Mutating a minibinder against ribosomal protein bL9

The target was bL9, a protein of the large ribosomal subunit, here from Myxococcota. The site ran along a long helix and onto the strands and loops on either side of it, mixing hydrophobic side chains, charged groups and exposed backbone. The binder was a 90-residue protein with three helices.

Target sequence: MAKRHVQVVLKKDVDNLGLSGDVVRVRPGFARNFLIPRGKAVIASRENVKQIEHEKALALQRLEKMREAAQEAAKKFDGVELHVAKQVADMDTGKLFGAVSVADIMQALEVRGITDIDKKQVILPEEPIKQTGSYEVTIQLVAGVEVPVKLEVKTAA

Starting binder: GSDDELEELFELVLRIYAGLYSESYWDYLSRNPEAKRIFRELRRLFKEWRRAKKRLEYNPKPSRKEYREYSRAKLEFENQMFKFLKLKPQ

The predicted pose of the binder on its target:
């Protein structure tokens, strides 16, 4: 017999069995009486391979549509130059009192009428911006699309 | 937003993974160490992206480094999702 097993997909890490997302073969009683009632697994259903591949294709199509929309949205940044005015600590060197922050970039975007960017999408250069001058920031859209945007940092009057 | 849509896509990936296991398709993934590695890395990157996102949301004044960590984690997760979804059984 009666060496039946069922396949389950783990929803959580289970000691000595596997990690979340693993498919494991277990005895039906273990699945039915322990794993499933405690929300640790779901039965891996038998499905048509053609239907599974169709669902993967739809998911890929959806991700590619996100990329295409992001590439189109990126066009609004063509030729855009952001301006940030900061208080200067040293007029001779252009050294700023404080480094340019994500909040400064968000305000500059708003001035340009760009209001659909979240602060998490703003990527400042690795080295902090502590002087007046010309710089580049990156706006991270979605599906791997990133847009470089020119930044001009000036003294506040 | 786009983060919500990415999370929905990953939930769809989990349902594909959870609901697919006919013997023929799962036999492919089980016998293909590359496919298993790609999925495990996708899962790891999802967790890292979610963790980095929470770090930003939990901190009222995130550092420049925390923003960069989030952006890198998101990009790596997105690239791995493309890689997983482009897998074909053989």

All structures and binding effects here were computed with a model, and none was measured. Each mutant was compared with the baseline, the best design up to that point.

The first mutant changed E to R at position 78, in the binder's third helix. E78 packed against target V142 and A143 and hydrogen-bonded to the backbone of A143 and G144. Predicted affinity was far lower, and the model could not place the mutant with confidence. A carboxylate can accept hydrogen bonds from backbone NH groups, which arginine's side chain cannot, and that probably mattered at this loop.

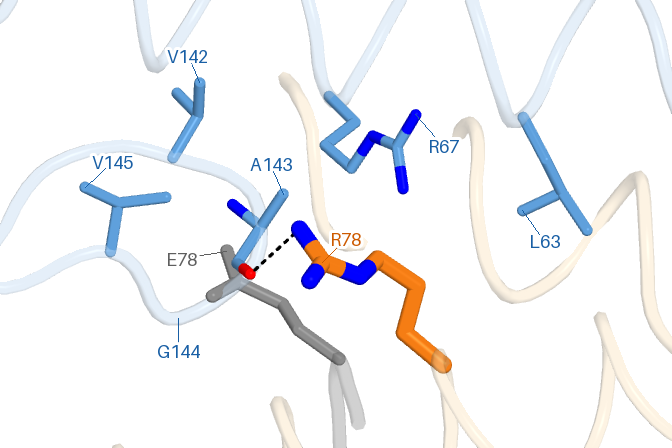
E to R at position 78 near target V142, A143 and G144, with the old side chain in gray, the new one in orange and target residues in blue. In every panel, a dashed line is a polar contact in that particular model; some don't hold up in repeat predictions, and the text doesn't count them.

The next combined S to L at position 22, R to M at 64 and L to M at 85. S22 hydrogen-bonded to the backbone of target E47. R64 lay against target L124, E126 and P128 and bonded to the backbone of P125 and E126, while L85 touched target A59 and L60. The mutant scored below the baseline. M85 kept the same partners, L22 rested on target A44, and M64 on target V102 and L124. Trading backbone hydrogen bonds for hydrophobic contact may have been the cost, though no single mutation could be blamed.

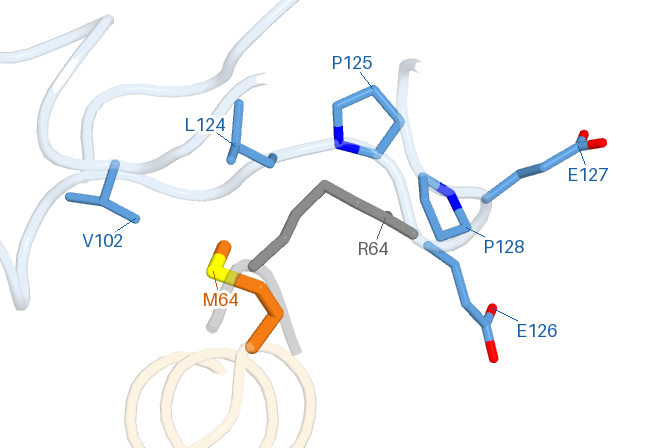
R to M at position 64, beside target V102 and the stretch from L124 to P128.

Another mutant carried R to E at position 68, K to I at 74 and L to Q at 85, all in the third helix. R68 bonded to the backbone of target L124 and touched E126, K74 touched target Q140 and bonded to the backbone of L141, and L85 sat on target A59 and L60. The combination was predicted to be severely damaging, and no reliable binding arrangement emerged. Any of the three could have contributed, since the mutant removed two hydrogen-bond donors, brought an acid toward target E126 and made a hydrophobic contact polar.

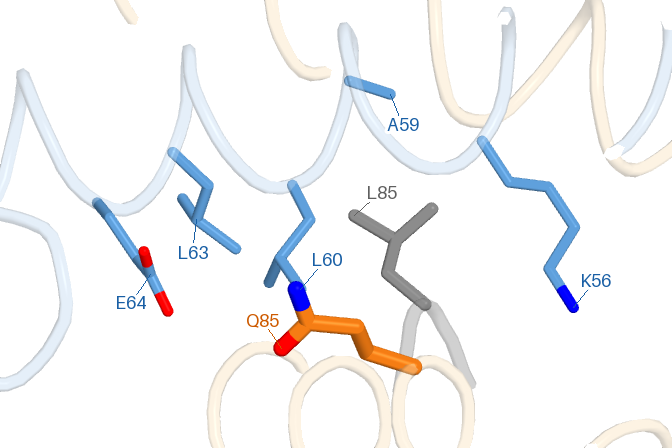
L to Q at position 85, overlaid on the earlier design's pose near target A59, L60 and L63.

Y to Q at position 70 replaced a third-helix ring that leaned on target K120. This was predicted to be tolerated, and the baseline stayed. Q70 only grazed K120, so the ring's contact apparently contributed little.

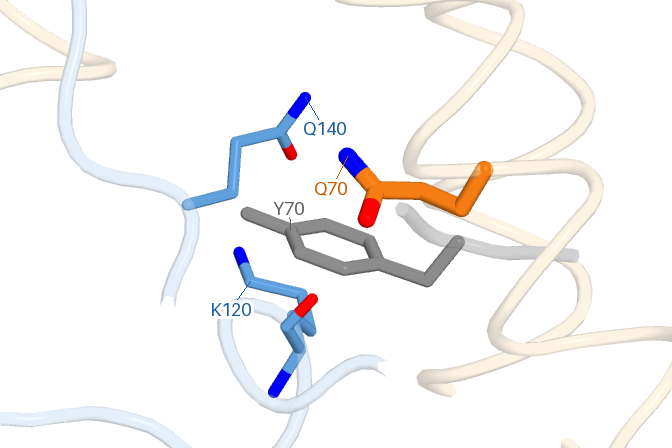
Y to Q at position 70, with target K120 and Q140.

Further along that helix came F to I at position 82. The phenylalanine reached target L60, L63, E64's neighbor R67, and A143, linking the long helix to a loop. Predicted affinity was lower. I82 touched only L63, and new hydrogen bonds from binder S24 and S71 did not make up the difference. The shorter, branched side chain seemed to give up packing while offering nothing in its place.

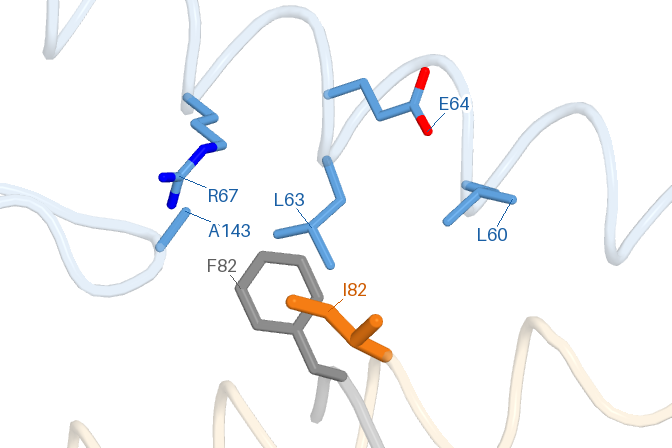
F to I at position 82, among target L60, L63, R67 and A143.

S to A at position 71 altered a small third-helix residue that packed on target I123 and hydrogen-bonded through its own backbone to target Q140. The mutant scored above the baseline and replaced it. A71 kept both interactions, and binder R68 gained contact with target P125, although binder A18 and L20 lost theirs. Alanine favors helices and has no hydroxyl to bury against an isoleucine, either of which could explain the gain.

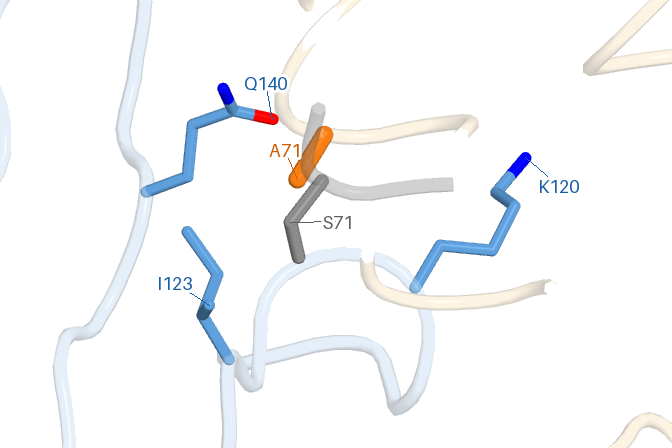
S to A at position 71, next to target I123 and Q140.

With A71 in place, one mutant exchanged basic residues: R to K at position 15, K to R at 54 and R to K at 68. R15 in the first helix formed a salt bridge with target E55, and K54 in the second formed one with target D13. R68 bonded to the backbone of target L124 and packed on P125 and E126. Predicted affinity fell. The bridges at 15 and 54 disappeared, while K68 kept the backbone bond and paired with E126 but lost P125. Preserving charge was apparently not enough, perhaps because lysine and arginine differ in reach and shape.

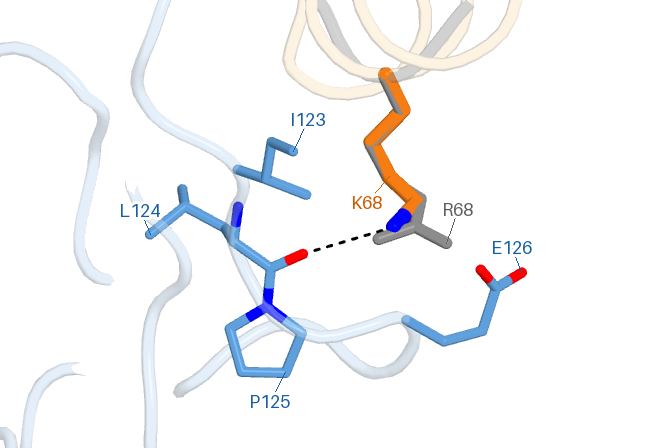
R to K at position 68, alongside target L124, P125 and E126.

K to S at position 47 removed a second-helix lysine that paired with target D22. The mutant scored level with the baseline and was not kept. S47 made no lasting contact, suggesting that this salt bridge was worth little, as is common when water competes for the charges.

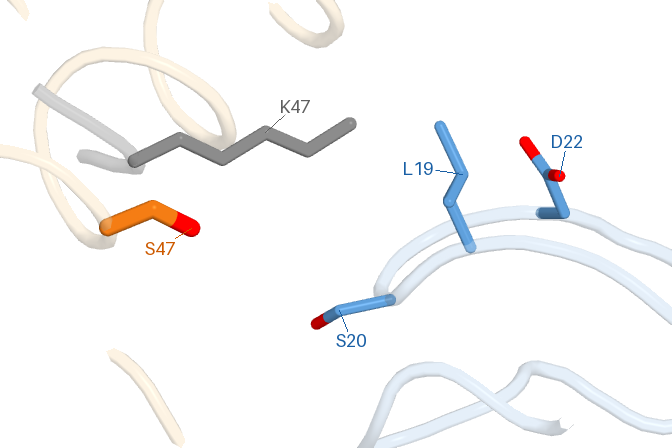
K to S at position 47, near target L19, S20 and D22.

Next were L to H at position 6, S to R at 24 and Y to F at 67. L6, in the first helix, brushed target L63 and M66, and S24, in a loop, touched target V49. Y67, in the third helix, packed against target V102, K119 and K120. Together the mutations were predicted to be damaging. H6 met target V142, R24 hardly reached V49, and F67 retained only K120. Binder L9 and E78 also lost some packing. The tyrosine's broader contact may have mattered, but its effect was not isolated.

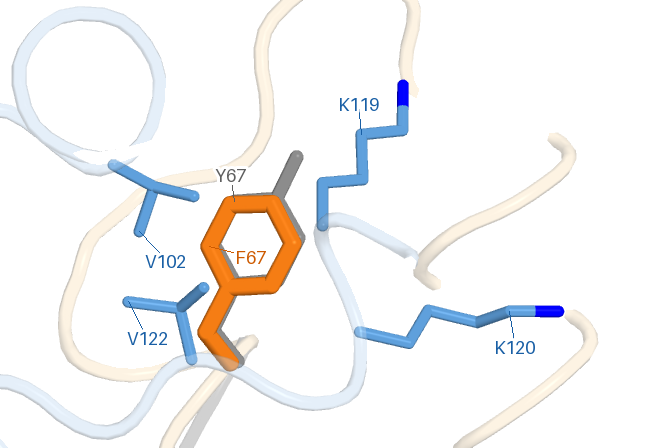
Y to F at position 67, with target V102, K119 and K120.

W to Q at position 26 changed a loop residue that had no consistent contact with the target. Predicted affinity was higher, and this became the baseline. Q26 made no consistent contact either, though binder F39 now packed on target G21. The contacts did not clearly explain the gain, which may have come indirectly from a change in the loop.

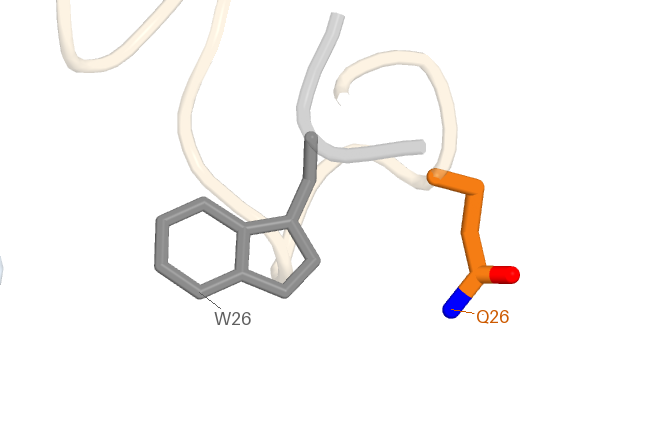
W to Q at position 26, with the old binder overlaid on the new pose and no target residue close enough to draw.

Nearby, a mutant combined Y to R at position 21, at the end of the first helix, with E to N at 23 and Y to D at 25 in the loop. In this baseline Y21 and E23 had no stable partners, and Y25 rested on target R46. The set was predicted to be advantageous, and all three mutations were carried forward. R21 formed a salt bridge with target D22, N23 lightly touched target E47, N48, V49 and I52, and D25 had no stable partner. Binder K86 also came close to the like charge of target R67. The new bridge may have helped, as may removing an acid near target E47, but the credit could not be divided.

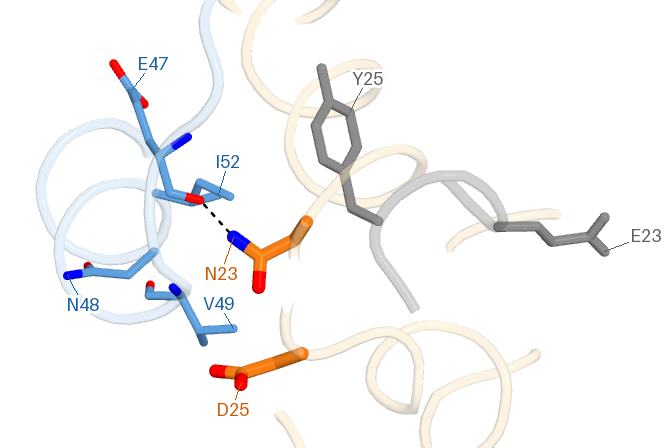
Y to D at position 25 and E to N at 23, with the old binder overlaid on the new pose near target E47, N48, V49 and I52.

The following mutant had F to E at position 82, where the ring now contacted target L60, L63, E64, R67 and A143. Predicted affinity was essentially unchanged, so F82 stayed. E82 kept L63 and formed a salt bridge with R67, while binder K74 gained a hydrogen bond and a few other contacts were lost. The charge pair plausibly repaid the missing packing, which isoleucine could not do in the earlier baseline.

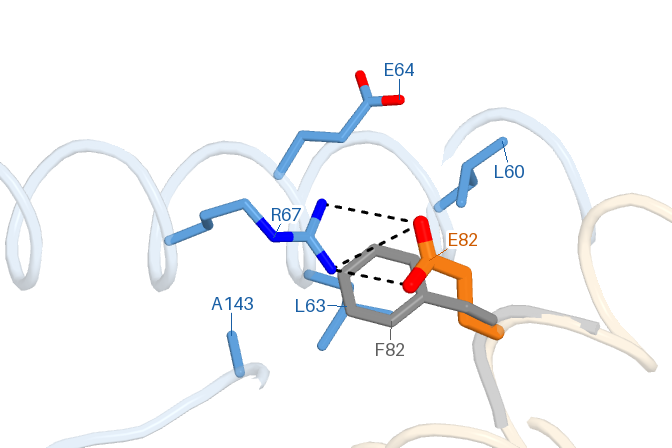
F to E at position 82, facing target L60, L63, E64 and R67.

R to K at position 15 was then tested alone. By now R15 only skimmed target V9 and I43. The mutation was predicted to be neutral and was not adopted, with K15 resting on target V42. This hinted that positions 54 or 68 lay behind the earlier loss from exchanging basic residues, although R15 had different partners then.

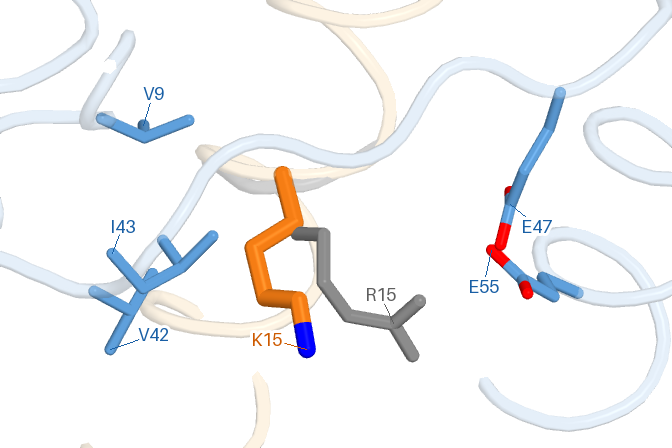
R to K at position 15, near target V9, V42 and I43.

E to D at position 5 shortened a first-helix residue that paired with target R62 and packed on M66. It scored about the same as the baseline, which was retained. D5 kept M66 but lost the salt bridge. Binder E8 also paired with R62 in the baseline, perhaps making the bridge from position 5 dispensable.

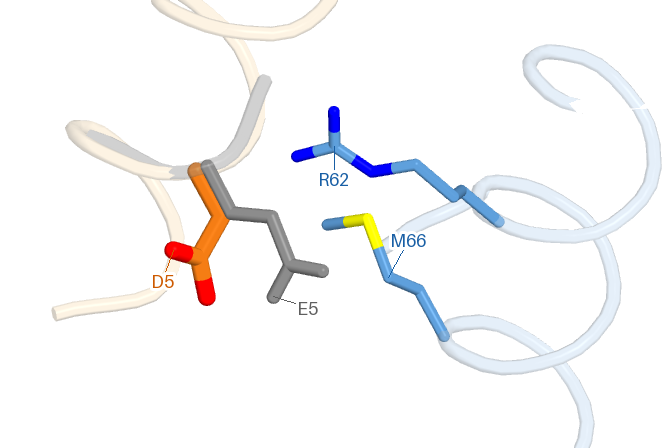
E to D at position 5, beside target R62 and M66.

Another combination was F to S at position 39, R to M at 68 and F to M at 82. F39, in the second helix, lay on target G21. R68 held the backbone of target L124 and touched P125 and E126, and F82 spanned the target's long helix and A143. This mutant scored far below the baseline. S39 lost its contact, M68 kept only E126, and M82 kept only L60 and L63. New contacts elsewhere did not compensate. Weakening three separate patches probably added up, though their shares were unknown.

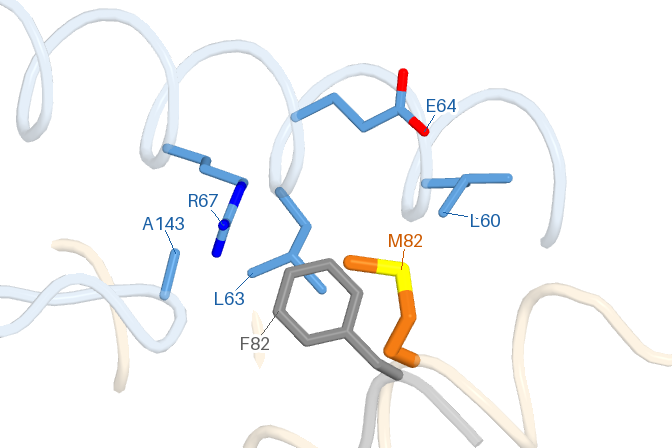
F to M at position 82, with target L60, L63, R67 and A143.

E to R at position 78 was tried again on the current baseline, where E78 packed on target A143 and bonded to the backbone of A143 and G144. Predicted affinity was again far lower. This time R78 could be placed, touching both residues but bonding only to A143. Binder L6, K74 and F82 lost contacts with target V142, Q140 and A143, respectively. The larger, oppositely charged side chain seemed to disturb the fit around the whole loop.

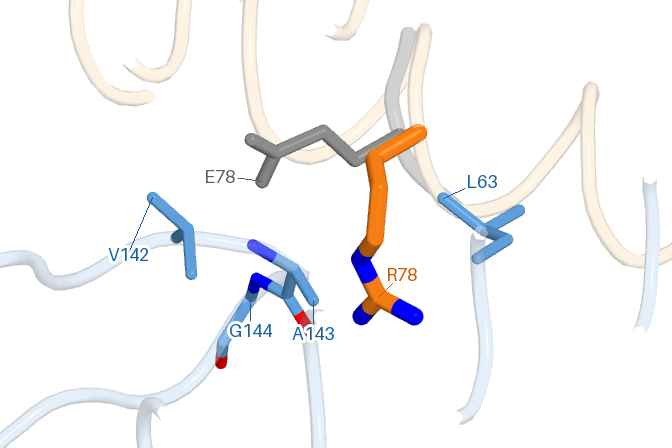
E to R at position 78, against target V142, A143 and G144.

A further mutant combined L to E at position 14, R to Q at 15 and M to L at 81. L14 packed on target K11, R15 skimmed target V9 and I43, and M81 lay on target L63. The set was predicted to be tolerated, leaving the baseline in place. L81 preserved the L63 contact, while E14 and Q15 had no regular partners and binder E11 lost its bridge to target K11. This stretch of the first helix appeared to contribute little.

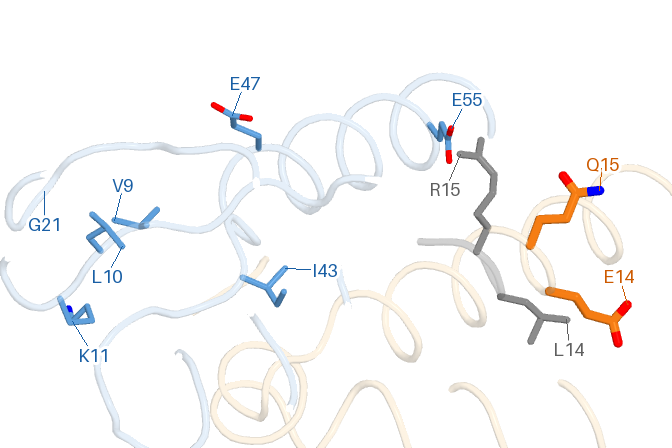
L to E at position 14 and R to Q at 15, near target V9, K11 and I43.

The best design overall carried Y to R at position 21, E to N at 23, Y to D at 25, W to Q at 26 and S to A at 71. Its predicted affinity was far higher than the starting binder's, and its interface was modelled with confidence.

Final binder: GSDDELEELFELVLRIYAGLRSNSDQDYLSRNPEAKRIFRELRRLFKEWRRAKKRLEYNPKPSRKEYREYARAKLEFENQMFKFLKLKPQ

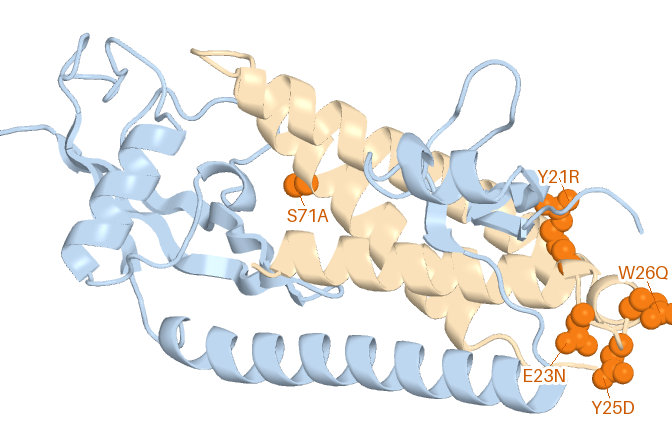
The final complex, with the target in pale blue, the binder in pale orange and the side chains that differ from the start as orange spheres.

Taken together, the predictions favored a binder anchored by its third helix. The clearest preferences were glutamate at 78 against the backbone of target A143 and G144, and alanine over serine at 71 against target I123. Position 82 was best served by a broad ring across target L60 and L63 or an acid paired with target R67. Combined mutants gave less direct support for arginines at 64 and 68 along the backbone of target L124 to E126, and for Y67, K74 and L85. Binder L9 and I16 also packed on the target's long helix, but were never varied.

Around the end of the first helix, the predictions favored glutamine over tryptophan at 26 and the polar set of R21, N23 and D25, with R21 facing target D22. Positions 5, 14, 15, 47, 70 and 81 accepted the mutations tried. The changes to avoid were arginine at 78, a loss of packing at 82 with nothing to repay it, and combinations that removed the third helix's hydrogen bonds to the target backbone.